# Designing a minibinder against ZapA

A binder for this site on ZapA, a cell division protein from Lachnospiraceae, faces a mixed chemical problem. A strand offers backbone groups that need hydrogen bonds, while nearby helices present oily side chains among polar and charged ones. A 75-residue minibinder has to complement both surfaces with one fold.

Target sequence: MAVKNVAEVVIAGRVYKISGYESPEYLHQIAVYLNDKMAELQSMDGYRKQNTDQKQLLLNMNLADDFFKAKRQADKLTADLEKKERELYGVRHDLIEAQLALENQKKELEALLDQSTKPEAGSAEETGGPGASPAPGTVQPQQARQQSQPRQSHASGRRNNPYGSGNNQNTRQG

Starting binder: GGPIDFSASQSPDGKEVSLTIDGKNPEDILELAMRLQLKLINSDDLDDDEKDVLAIMLPIIILIFFGKKFAEDNN

Every structure and binding effect described here is a computer prediction, not a measurement. Each mutant is built from and compared with the reference, the best design so far, which is initially the starting binder.

## 1. V17L and G67Y

What happens when V17L, in the binder's second strand, accompanies G67Y, in its second helix? The mutant ranks far lower. In the reference, binder Val17 pairs its backbone with target Val15 and Lys17 and rests against Arg14 and Tyr16, while binder Gly67 only grazes target Tyr26. The mutant cannot be placed reliably on the target. Both mutations add bulk, so crowding is plausible, but neither can be singled out.

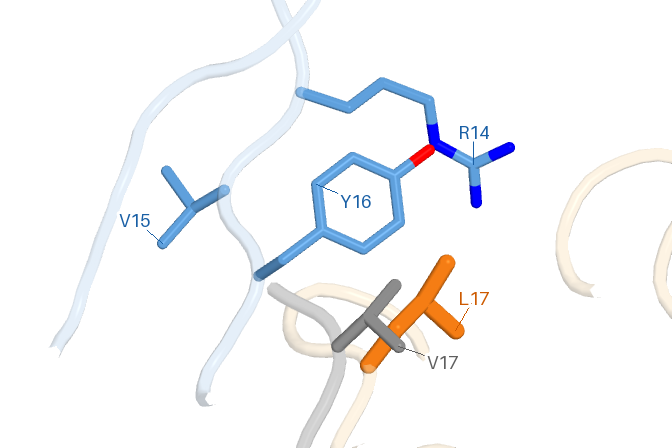
V17L beside target Arg14, Val15 and Tyr16, with the old side chain gray, the new one orange and target residues blue. These views use one predicted model apiece and draw its polar contacts as dashes; some don't hold up in repeat predictions, and the text doesn't count them.

## 2. D22Y and L63F

How does the binder fare with two new aromatic rings, D22Y in a loop and L63F in the second helix? It ranks lower. Binder Asp22 forms a salt bridge with target Lys4, which uncharged Tyr22 can only lean against. Binder Leu63 nestles among target Ile30, Tyr33, Leu34 and Leu63, and phenylalanine misses Leu34. Either loss could matter.

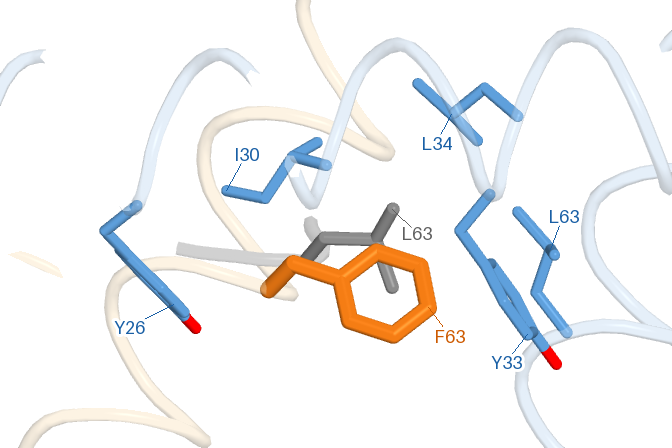
L63F with target Tyr26, Ile30, Tyr33, Leu34 and Leu63.

## 3. L63F

What does L63F do alone? This mutant also ranks lower. The contact with target Leu34 is again missing, and this time so is the backbone hydrogen bond to target Tyr26. Nearby, binder Phe66 loses touch with target Leu63 and Ala64. The hydrophobic pocket appears to suit a branched leucine better than a larger, flat ring.

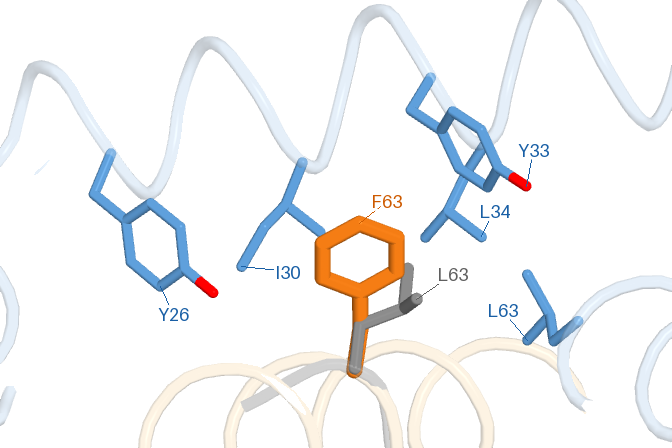
L63F among target Tyr26, Ile30, Tyr33, Leu34 and Leu63.

## 4. I62M

Does the neighboring helix position respond to I62M? The ranking stays about level. Binder Ile62 only skims target Asn60, and the more flexible methionine adds just a faint touch on target Leu63. Neither side chain engages the target much, which probably explains the indifference. The reference is unchanged.

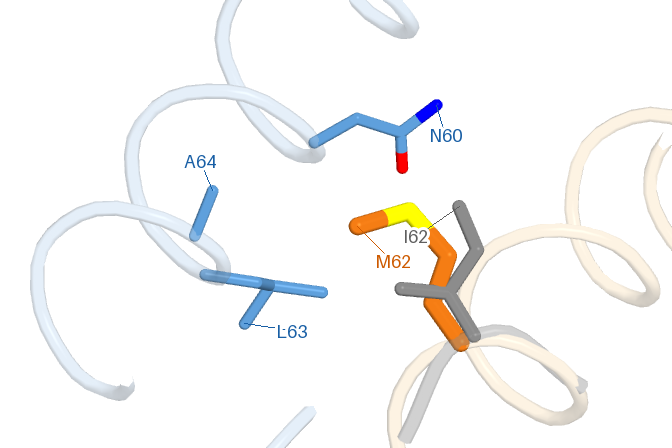
I62M near target Asn60, Leu63 and Ala64.

## 5. K68P

What follows from K68P, farther along the same helix? The design ranks far lower. Binder Lys68 makes a salt bridge with target Glu22, whereas the proline mutant yields no trustworthy model of the complex. Proline removes the charge and also lacks the backbone NH that a helix uses for hydrogen bonding. The drop may reflect the lost ion pair, a distorted helix or both.

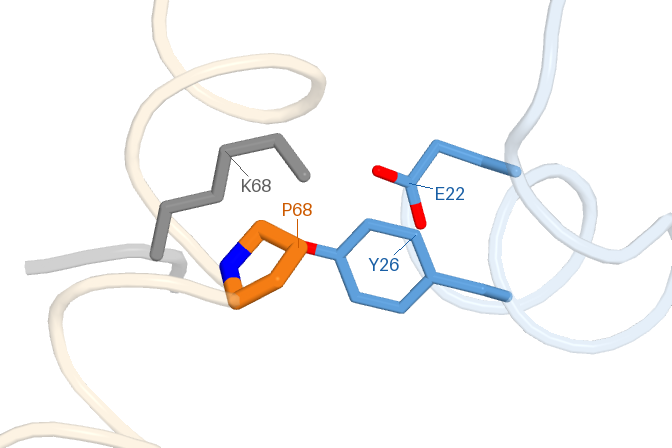
K68P with target Glu22 and Tyr26.

## 6. I21V

How does I21V, which shortens a side chain in the binder's second strand, affect the ranking? It makes little difference and is not kept. Isoleucine and valine both hydrogen-bond to target Ser19 through the backbone, and both are β-branched residues well suited to strands. Elsewhere, binder Leu19 loses contact with target Tyr16 and Ile18 while binder Ile60 gains Tyr16, changes that may offset each other.

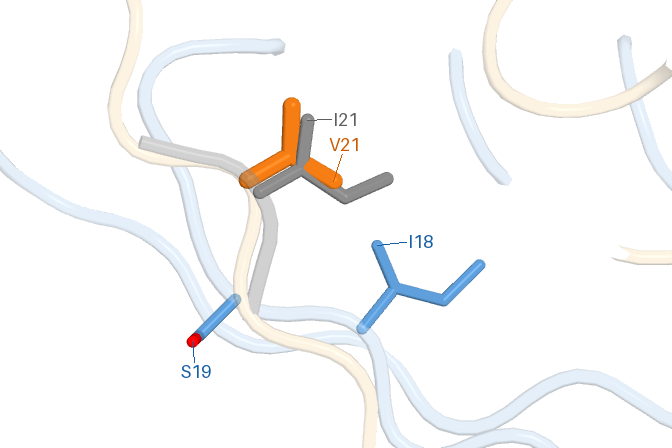
I21V beside target Ile18 and Ser19.

## 7. K15V

What comes of K15V, in the loop just before that strand? The mutant ranks lower. Binder Lys15 makes a backbone hydrogen bond with target Val15. The new valine pairs with target Val15 and Lys17 and lies against Arg14 and Tyr16, taking over the role of binder Val17, which moves along to target Ile18 and Ser19. The strand thus seems to slip by two residues into a less favorable register, despite the extra contacts at the mutated position.

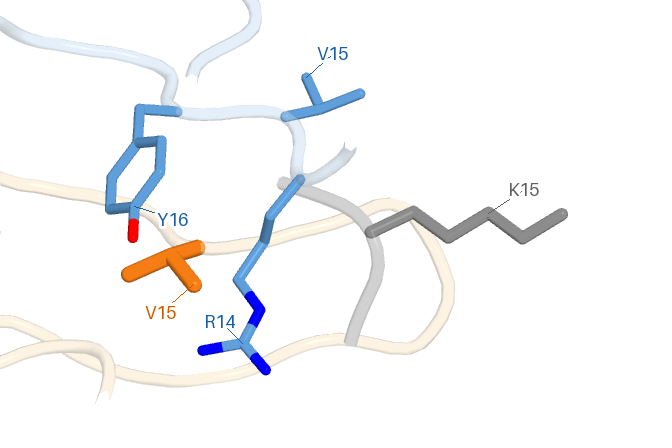
K15V with target Arg14, Val15 and Tyr16, the old binder overlaid on the new pose.

## 8. P59S

Where does P59S, within the binder's second helix, leave the design? It ranks higher and becomes the reference. Binder Pro59 touches target Leu34 and Leu59. Serine keeps Leu34, gives up Leu59 and hydrogen-bonds to target Asn60. Binder Lys51 and Ala55 also settle against target Thr52 and Gln56, respectively, though binder Leu19 loses its side-chain contacts. Restoring a backbone NH may let the helix sit better, and the new polar contact may help.

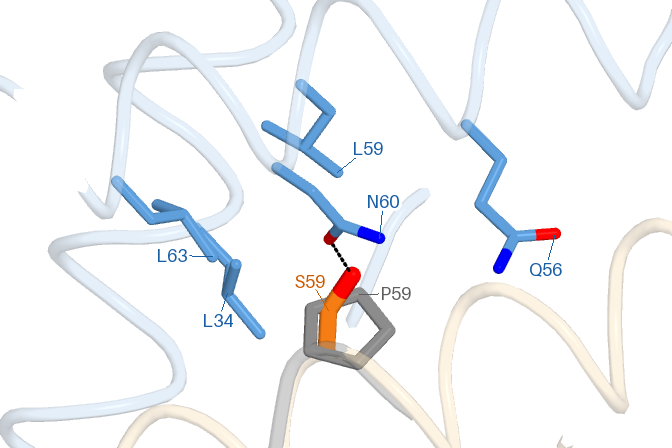
P59S with target Leu34, Gln56, Leu59, Asn60 and Leu63.

## 9. D52E and F66Y

What is the combined effect of D52E and F66Y, both in the second helix? The mutant ranks about the same as the new reference, and neither mutation is retained. Binder Asp52 hydrogen-bonds to target Thr52, while the longer glutamate instead forms a salt bridge with target Arg14, trading one polar partner for another. Binder Tyr66 covers target Leu63, Ala64 and Phe67 just as phenylalanine does.

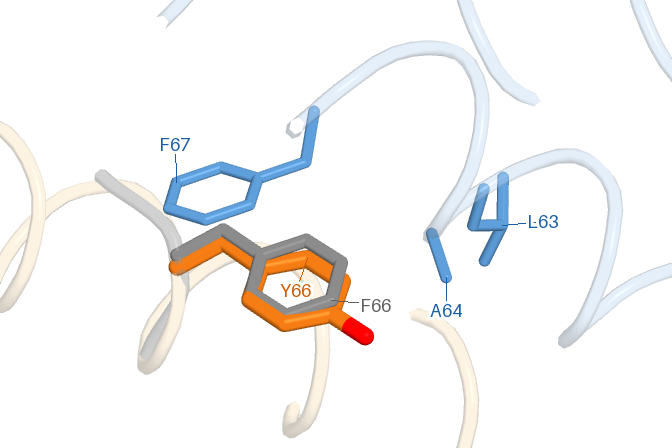
F66Y against target Leu63, Ala64 and Phe67.

## 10. F66Y

How does F66Y behave by itself? Again the ranking hardly moves. Either ring lies against target Leu63, Ala64 and Phe67, and tyrosine's hydroxyl picks up no hydrogen bond to the target. The shared aromatic ring seems to be what this nonpolar patch uses.

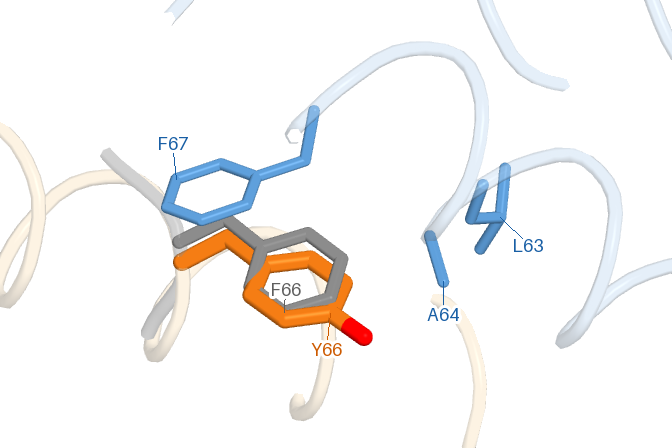
F66Y with target Leu63, Ala64 and Phe67.

## 11. V53I and F66N

What results when V53I is paired with F66N in the same helix? This combination ranks lower. Binder position 53 rests against target Arg14 as either valine or isoleucine. Binder Asn66, small and polar, abandons target Leu63, Ala64 and Phe67 and finds no lasting partner. Losing the ring is the likelier cause, although neither mutation is tested alone.

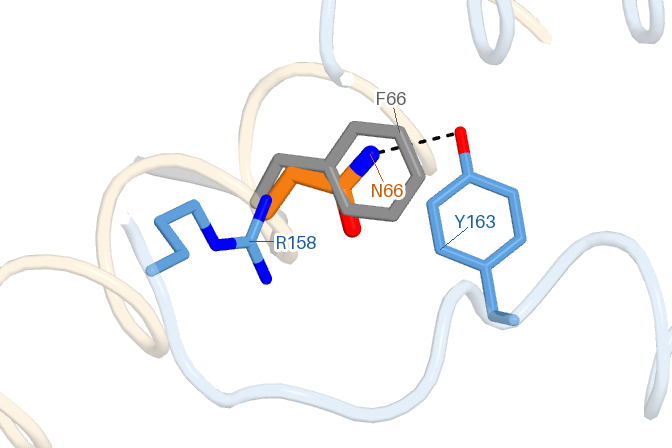
F66N with target Arg158 and Tyr163, the old binder overlaid on the new pose.

## 12. L58I and N74H

How do L58I, within the second helix, and N74H, at its end, fare together? The mutant ranks higher, and both mutations join P59S in the reference. Binder Leu58 brushes target Gln56 and Asn60, and isoleucine brushes only Gln56. Binder Asn74 makes glancing contact with target Ala74 and Thr78, whereas histidine sits against Ala74 and hydrogen-bonds to Asp75. Binder Leu19 also regains target Tyr16 and Ile18. Histidine's ring offers both a packing surface and a hydrogen-bond donor, an appealing explanation, but the credit cannot be divided between the mutations.

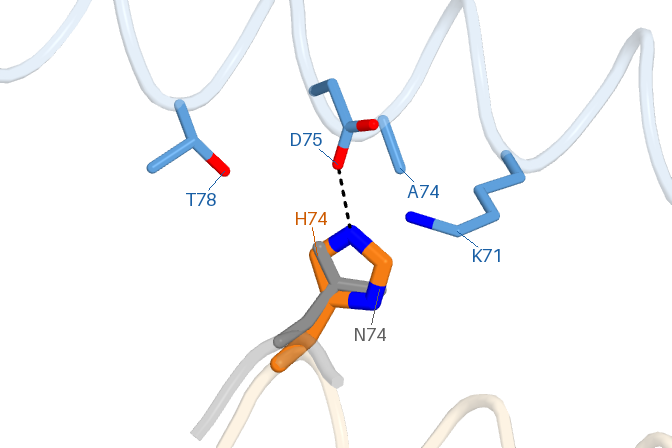
N74H with target Lys71, Ala74, Asp75 and Thr78.

## 13. S18E and D52E

What do two glutamates bring, S18E in the binder's second strand and D52E in its second helix? The ranking is essentially unchanged. Binder Ser18 scarcely reaches target Lys17, while glutamate lies against it without forming a salt bridge. Binder Glu52 again swaps target Thr52 for Arg14. Binder Val17 and Leu19 lose contact with target Arg14 and Tyr16, respectively, perhaps cancelling any gain. Neither mutation is kept.

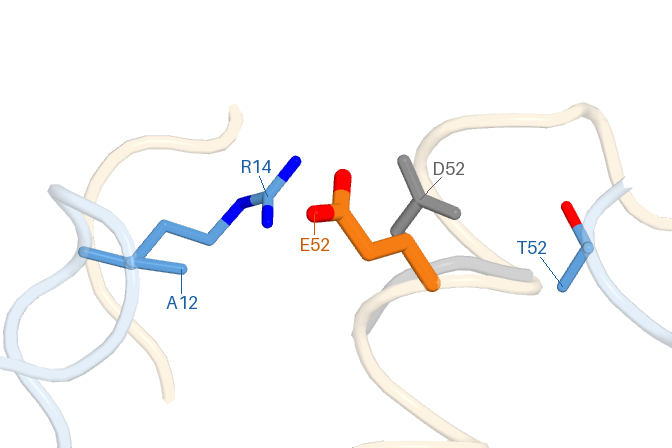
D52E near target Ala12, Arg14 and Thr52.

## 14. S18E and I62L

Does the picture change when S18E comes with I62L in the helix? No, the mutant ranks roughly level with the reference, which stays in place. Binder Glu18 once more leans on target Lys17, and binder Leu19 once more loses target Tyr16. Leucine at binder position 62 skims target Asn60 as isoleucine does, consistent with a peripheral role.

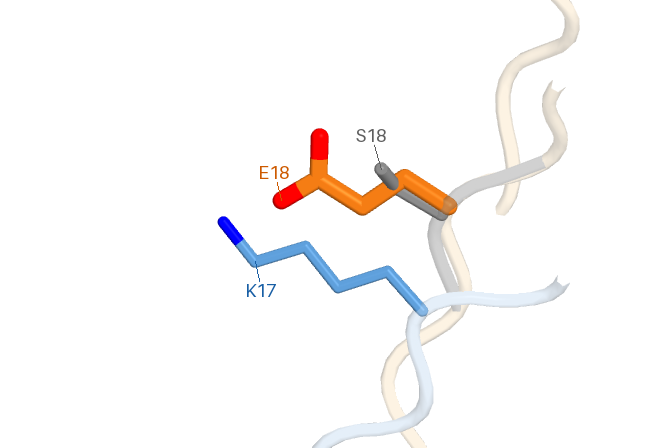
S18E beside target Lys17.

## 15. F66Y

How does F66Y compare now that the reference includes L58I and N74H? It ranks neither clearly higher nor lower, so phenylalanine stays. Both rings still meet target Leu63, Ala64 and Phe67, suggesting that the hydroxyl is tolerated without being useful.

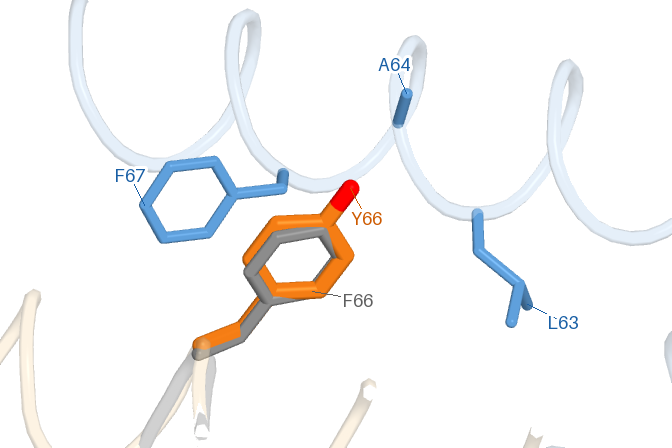
F66Y alongside target Leu63, Ala64 and Phe67.

## 16. E16S

What does removing a charge from the binder's second strand with E16S do? The ranking remains much the same, and the mutation is left behind. Glutamate and serine each make only marginal contact with target Arg14 and Val15. Binder Glu16 forms no salt bridge with that arginine, so there is apparently little to lose.

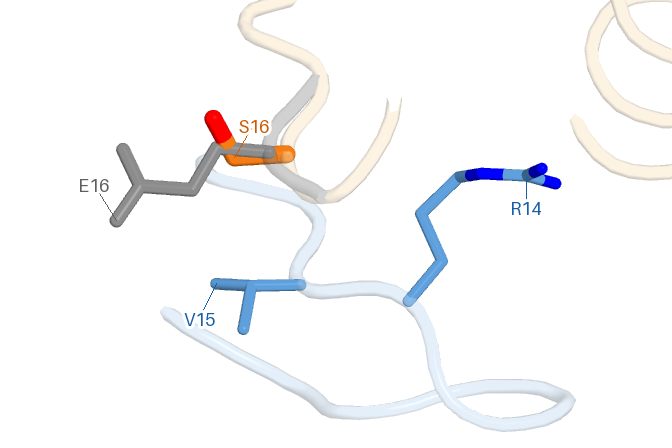
E16S near target Arg14 and Val15.

## The resulting design

The best design overall is mutant 12, carrying L58I, P59S and N74H. It ranks far higher than the starting binder, and its interface is predicted with confidence.

Final binder: GGPIDFSASQSPDGKEVSLTIDGKNPEDILELAMRLQLKLINSDDLDDDEKDVLAIMISIIILIFFGKKFAEDHN

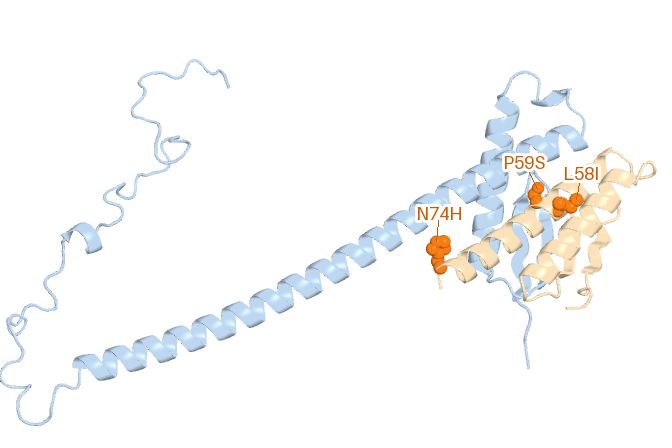
The whole final complex, with the target pale blue, the binder pale orange and side chains that differ from the start shown as orange spheres.

## What this target wants

The predictions favor a binder strand paired in register with target Val15, Lys17 and Ser19, with nonpolar binder Val17 and Leu19 against target Tyr16. On the binder's helix, Ile56 and Ile60 cover target Ile11, leucine suits the pocket at position 63, and either phenylalanine or tyrosine serves at 66.

Serine is preferred to proline at binder position 59, although its hydrogen bond to target Asn60 is not evident in the final model. Histidine at 74 is favored in combination with Ile58. Salt bridges join binder Asp22, Asp49 and Lys68 to target Lys4, Arg14 and Glu22, respectively, though their individual worth is unresolved. Binder positions 16, 18, 21, 52 and 62 tolerate the substitutions tried.

The predictions argue against proline at binder positions 59 and 68, phenylalanine at 63 and valine at 15. Enlarging positions 17 and 67 together is also disfavored, as, probably, is replacing the ring at 66 with a small polar side chain.